Scientist: How does a small helical protein grip a surface that mixes charged arginines and polar threonines with aromatic and other nonpolar side chains? That is the problem at this site on a DUF6950 family protein from Sinorhizobium.

The target sequence is: MRETLAQFIAANSAMPWTPGGAVDCCLALAEWAIWLGYPDPAAHLRGAYEPGQGQLDILARYGGALPLVASCAAAIGGRPVAVPEIGNIGVVGSARNPLRQFGVIHDGHSWLTRTPTGWTTVSAKALGIWKI

The starting minibinder is: MSEMKKLAEKFLEYYRKFKNTNDEKEKDKYEQKMFEIVMKIREKIAKKRTQEELNTKYKEGMDILNGLLDALISGSPDQEEFAKALLKSPLLD

This is the structural model for those sequences.
């Protein structure tokens, strides 16, 4: 898992990235699932919204990034867990504001989030964690 | 003043507004603006600088910028200190 995650982070960081929104964070987690060999859990989202502003429509439909990521995780047989392990996906951020929720991947020590400059650590507690 | 330093100043302006309101909807609005600013700065850096430069020449600046994002996501008051330090960083030149 550690080597596989490191290879994904390196390959994904070299790819172009649009400015981060909650749906864009979910797509980054979907790329990780595809890397692991799962069918694309976000296939239904691709081409379903305009870049940028269209993310608000998707978030309104799902009620935020937390339920969105939960839905995508369930579609590939992901299981909710209480304690994070390397390779787990998650959502961090505000429980109160569904527009301030961010998709993350656990590296064994910290949560990582995708930004235009690559992946960086976040110390916030997770609102949800899934083993995939 | 560079565009990225102007954005960092705007971050501090929104942070002051965030601190000075008790209205949760206003706080959420200001936090959203602050997040958009941080992501825009990161996007401009990704277009202007190579990963090698970010890992070597600009490493201190990147540590500050990463700390700002973490503080913002976590709701830490340290975000003001990080933003002020970022304004002085050659990373944003």
């Amino acid at each position: 898992m550690r080597e596989t995650l490191a290879q994904f982070i390196a390959a994904n960081s070299a790819m172009p990235w649009t400015p981060g929104g909650a749906v864009d964070c979910c797509l980054a987690l979907a790329e990780w699932a595809i890397w692991l060999g799962y069918p694309d859990p976000a296939a239904h989202l691709r081409g379903a919204y305009e870049p940028g502003q269209g993310q608000l429509d998707i978030l309104a439909r799902y009620g935020g990034a937390l339920p969105l990521v939960a839905s995508c995780a369930a579609a590939i047989g992901g299981r909710p867990v209480a304690v994070p392990e390397i390779g787990n996906i998650g959502v961090v951020g505000s429980a109160r504001n569904p527009l301030r929720q961010f998709g993350v991947i656990h590296d064994g020590h910290s949560w990582l989030t995708r930004t235009p400059t690559g992946w960086t650590t976040v110390s916030a507690k997770a609102l949800g964690i899934w083993k995939i | 003043m560079s565009e990225m330093k102007k954005l960092a100043e705007k971050f501090l302006e929104y942070y002051r507004k965030f601190k000075n309101t008790n209205d949760e909807k206003e706080k959420d609005k200001y936090e959203q603006k602050m997040f958009e600013i941080v992501m825009k700065i990161r996007e401009k850096i990704a277009k202007k600088r190579t990963q090698e430069e970010l890992n070597t020449k600009y490493k201190e600046g990147m540590d500050i910028l990463n700390g700002l994002l973490d503080a913002l996501i976590s709701g830490s008051p340290d975000q003001e200190e990080f933003a002020k330090a970022l304004l002085k960083s050659p990373l944003l030149d």

Colleague: The binder meets the site with its second and third helices. All structures and outcomes here are computed predictions, unconfirmed by experiment. Each design is built on and compared with the best so far, the working design.

Scientist: What happens with L72M, in the binder's helix 3?

Colleague: L72 only grazes target R100. The design scores far below the start, and the binder can no longer be placed with confidence. So slight a contact doesn't explain the drop.

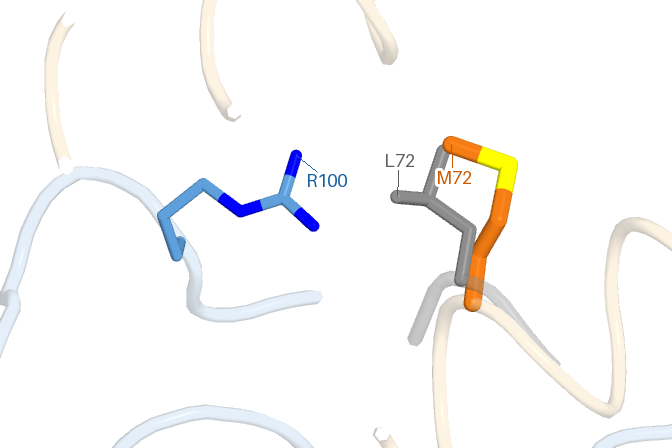
L72M overlaid on the earlier pose near target R100, with the old side chain gray, the new one orange and the target blue. The close-ups each come from a single predicted structure, whose polar contacts are dashed; some don't hold up in repeat predictions, and the text doesn't count them.

Scientist: And M39F+A46R+D70S?

Colleague: In helix 2, M39 rests on target T115 and A46 on P116. In helix 3, D70 touches target V122 and hydrogen bonds to S123. The combination ranks far lower. With no reliable pose, none of the changes can be singled out.

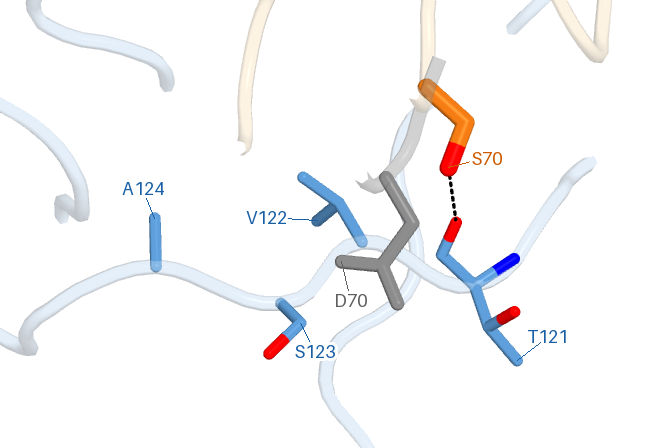
D70S beside target T121, V122, S123 and A124.

Scientist: What about R42F, in helix 2?

Colleague: R42 hydrogen bonds to target T115 and T117 and lies against T115 and P116. This comes out far ahead in the prediction and becomes the working design. F42 gives up the hydrogen bonds and packs against T115, P116 and T117. The proline ring and threonine methyl groups probably suit a nonpolar partner better than a charged one.

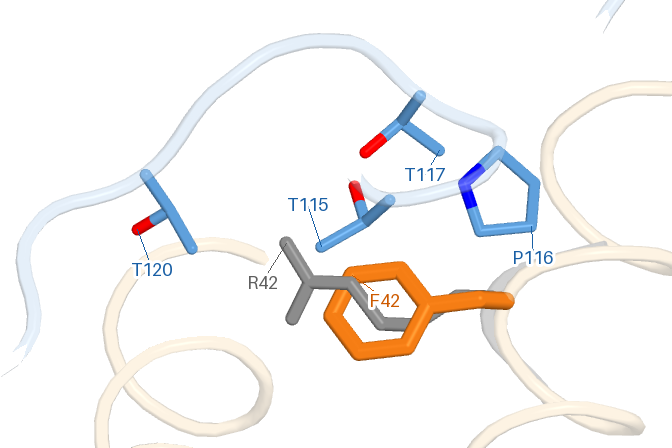
R42F with target T115, P116, T117 and T120.

Scientist: How does M62R fare?

Colleague: M62, in helix 3, leans on target T117. The design scores about the same and isn't kept. R62 finds no steady partner, while binder I45 gains contact with T117 and binder E43 with P116, which may compensate.

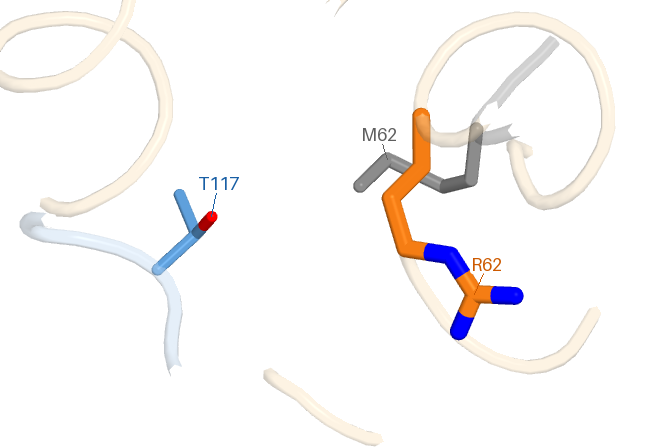
M62R near target T117.

Scientist: What comes of E24K+F42M+L72A?

Colleague: E24, in helix 2, forms a salt bridge with target R96, F42 covers the T115 to T117 loop, and L72 has a backbone hydrogen bond to R100. The ranking hardly moves, so the working design stands. K24 only brushes R96, A72 keeps the backbone bond, and M42 still packs against T115 and P116. That suggests position 42 needs nonpolar bulk more than a ring.

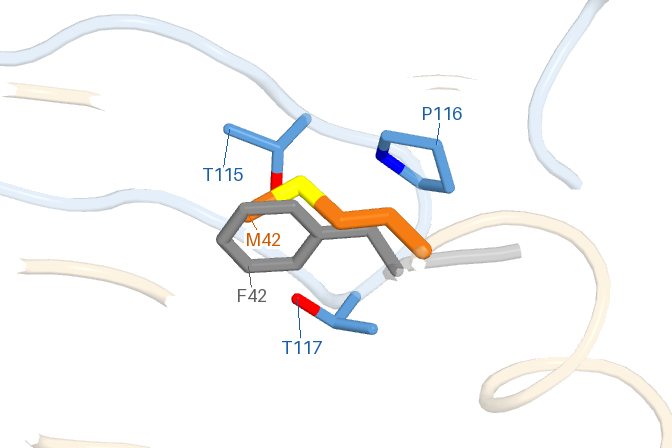
F42M against target T115, P116 and T117.

Scientist: And E31D+A46E+D70N?

Colleague: E31, in helix 2, pairs with target R100, A46 touches P116, and D70 holds V122 and S123. This comes out level and is set aside. D31 retains the salt bridge, E46 meets P116, and N70 still bonds to the S123 backbone, so the replacements seem to do much the same jobs.

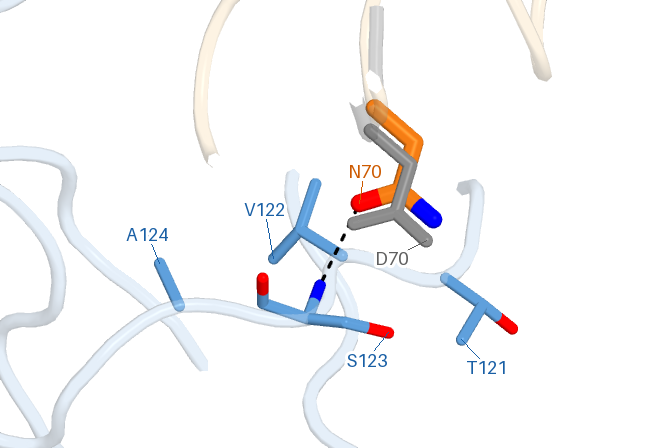
D70N alongside target T121 through A124.

Scientist: What does D28E+I45G+I73T do?

Colleague: In helix 2, D28 pairs with target R96 and I45 skims T117. In helix 3, I73 sits on target F102. The result falls far behind in the prediction. The binder shifts, E28 pairs with R100 instead, and T73 touches F102 and V122 and bonds to the S123 backbone. Binder E24 loses R96, and F42 loses T117. Glycine may destabilize the helix, or threonine may suit F102 poorly, but the effects can't be separated.

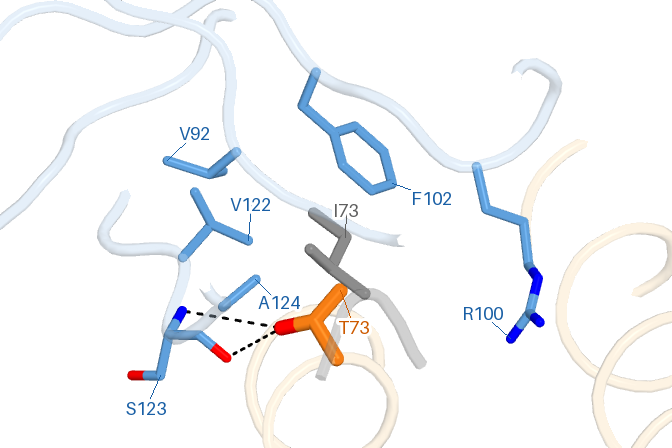
I73T among target V92, R100, F102 and V122 through A124.

Scientist: How about F35I+M39F+A46R, all in helix 2?

Colleague: F35 lies against target R100 and F102, M39 just reaches P116, and A46 rests on that proline. This ranks higher and becomes the working design, with R42F retained. I35 adds target L56 to the old contacts, F39 spans target W17, F102 and P116, and R46 lies against W17 and P116. Broader nonpolar coverage is the likely gain, though the credit belongs to the set. M39F+A46R ranks far lower alongside D70S in the starting binder, so context appears to matter.

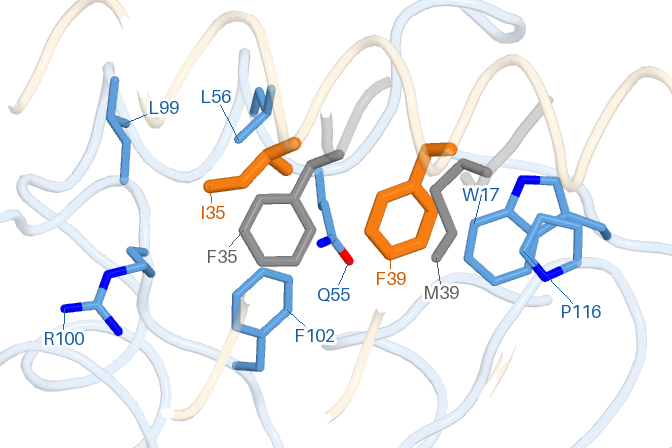
F35I+M39F with target W17, L56, R100, F102 and P116.

Scientist: What follows from L69F+D70E+L72P, in helix 3?

Colleague: L69 lightly touches target T113, T115 and T120, D70 bonds to S123, and L72 grazes R100. The design scores far below the working design and has no trustworthy placement. Proline lacks the backbone hydrogen that a helix relies on, making it a plausible cause, but the larger residues at 69 and 70 could contribute.

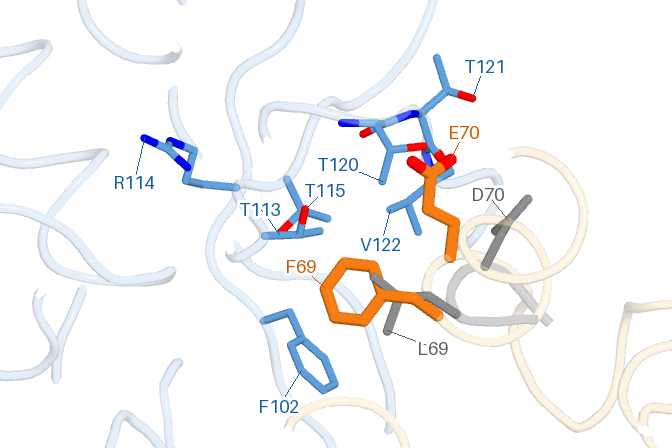
L69F+D70E overlaid on the earlier pose, near target F102, T113, T115, T120 and V122.

Scientist: And D70N+L72Y+S74Y?

Colleague: D70 and L72 sit as just described, and S74, also in helix 3, touches target A124 and bonds to its backbone. This one ranks lower. N70 keeps the bonds to S123, Y72 packs against R100 and F102, and Y74 meets S123 and A124 without the serine's hydrogen bond. Meanwhile, helix 2 loses packing against target L56, L99 and R100. The bulky tyrosines may gain their contacts at that helix's expense.

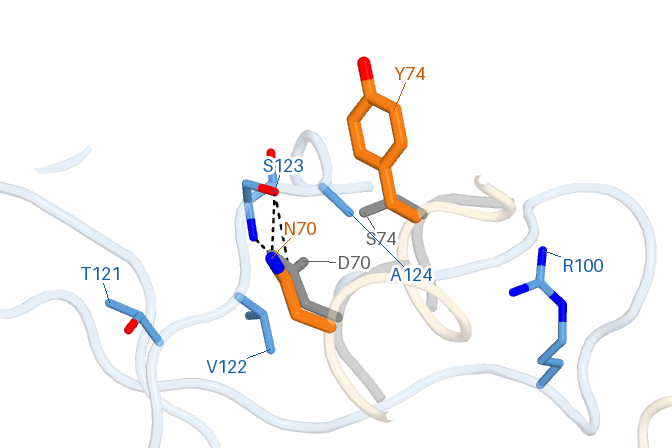
D70N+S74Y with target R100 and T121 through A124.

Scientist: What does D28E do alone?

Colleague: D28 forms a salt bridge with target R96 and touches N97. The score is essentially unchanged, and D28 stays. E28 keeps N97 but loses the bridge, which therefore seems dispensable.

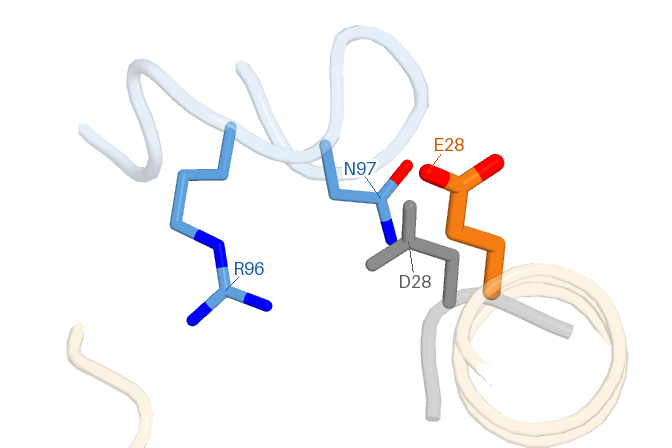
D28E beside target R96 and N97.

Scientist: What about E24R+E36Q+E43R?

Colleague: Along helix 2, E24 pairs with target R96, E36 touches target L56, and E43 hydrogen bonds to target W17 while lying against it and P116. The design ranks about level and isn't adopted. R24 puts positive charge near R96, Q36 scarcely reaches L56, and R43 keeps only P116. Binder F39 and R46 also lose W17. The contacts don't explain why this costs so little.

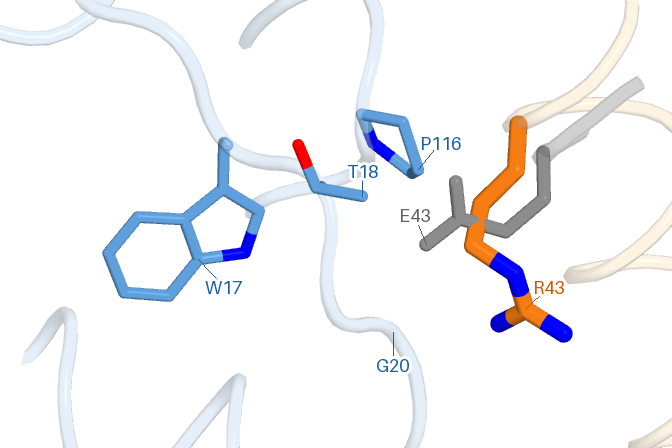
E43R near target W17, T18, G20 and P116.

Scientist: And E43L?

Colleague: That replaces the glutamate bonded to target W17. It comes out neither ahead nor behind, so E43 remains. Leucine can't make that hydrogen bond but still packs against W17 and P116, suggesting the bond adds little.

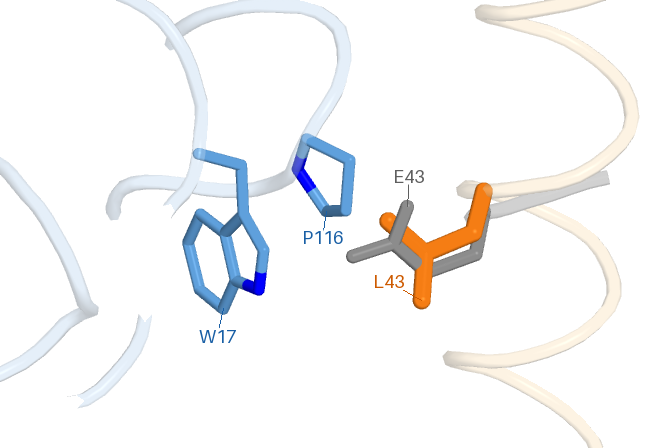
E43L with target W17 and P116.

Scientist: How does D28H compare?

Colleague: D28 again starts out against target R96 and N97. The design scores on a par with the working design, which stays. H28 keeps only N97, and binder F39 and E43 lose target W17. As with glutamate, a salt bridge from this position looks optional.

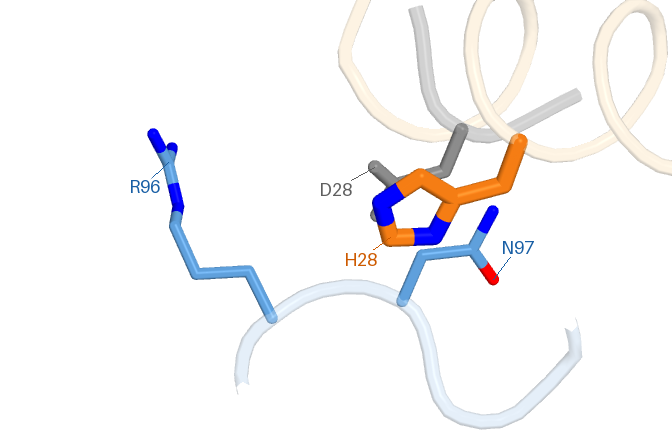
D28H next to target R96 and N97.

Scientist: What happens with D70S by itself?

Colleague: D70 packs against target V122 and S123 and bonds to the serine's backbone and side chain. The rank is much the same, and the change isn't carried forward. S70 keeps V122 and the S123 backbone bond, though binder S74 loses its bond to A124. A small polar residue seems sufficient in this background.

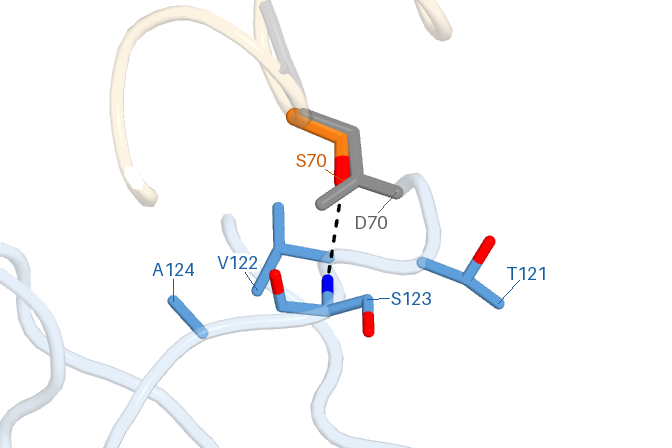
D70S with target T121 through A124.

Scientist: And L69I?

Colleague: L69 has only glancing contact with target T113, T115 and T120. The prediction is roughly a tie, leaving leucine in place. I69 just brushes T120, and helix 2 sheds some packing. Position 69 probably contributes little directly.

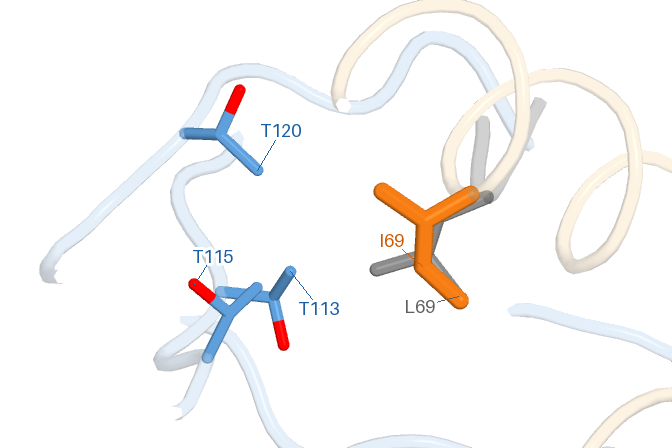
L69I near target T113, T115 and T120.

Scientist: What does E43V give?

Colleague: E43 contacts target W17 and P116. The design scores about even and isn't retained. V43 touches only P116, and binder R46 loses W17. Position 43 appears tolerant, with arginine, leucine and valine all reaching the proline.

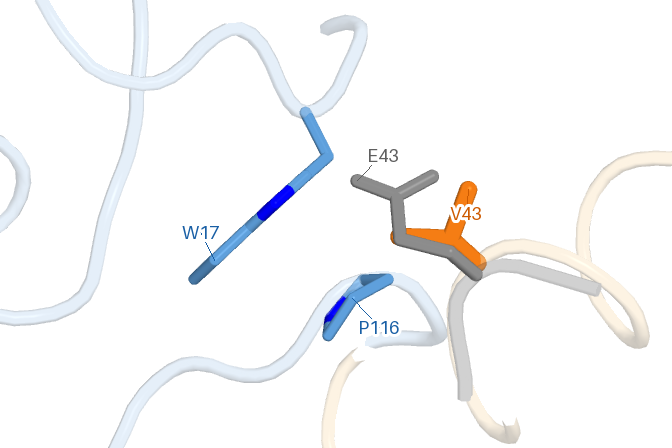
E43V beside target W17 and P116.

Scientist: Which design is best overall?

Colleague: The one carrying F35I+M39F+R42F+A46R. It ranks far higher than the start, and its interface is predicted with confidence.

Its sequence is: MSEMKKLAEKFLEYYRKFKNTNDEKEKDKYEQKMIEIVFKIFEKIRKKRTQEELNTKYKEGMDILNGLLDALISGSPDQEEFAKALLKSPLLD

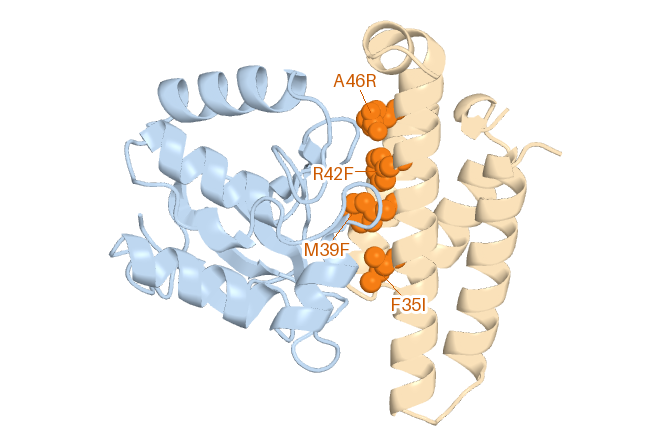
The final complex, with the target pale blue, the binder pale orange and side chains that differ from the start as orange spheres.

Scientist: So what does this target want from a binder?

Colleague: Above all, the predictions favor a large nonpolar side chain at binder position 42, against target T115, P116 and T117. Phenylalanine has the clearest support, and methionine may serve too. They also favor I35, F39 and R46 together, laying branched, aromatic and long side chains across target L56, F102, W17 and P116.

On helix 3, the favored design has a small polar residue at 70 bonding to the target's S123 backbone, isoleucine at 73 on F102, and serine at 74 by A124. On helix 2, acidic residues at 24, 28 and 31 face target R96 and R100, although either bridge to R96 can go at little predicted cost. Binder position 43 accepts varied chemistry.

The predictions disfavor methionine at binder position 72, for unclear reasons. They also disfavor the combinations that put glycine or proline into the contacting helices, or tyrosines at 72 and 74, though those warnings apply to whole sets of changes.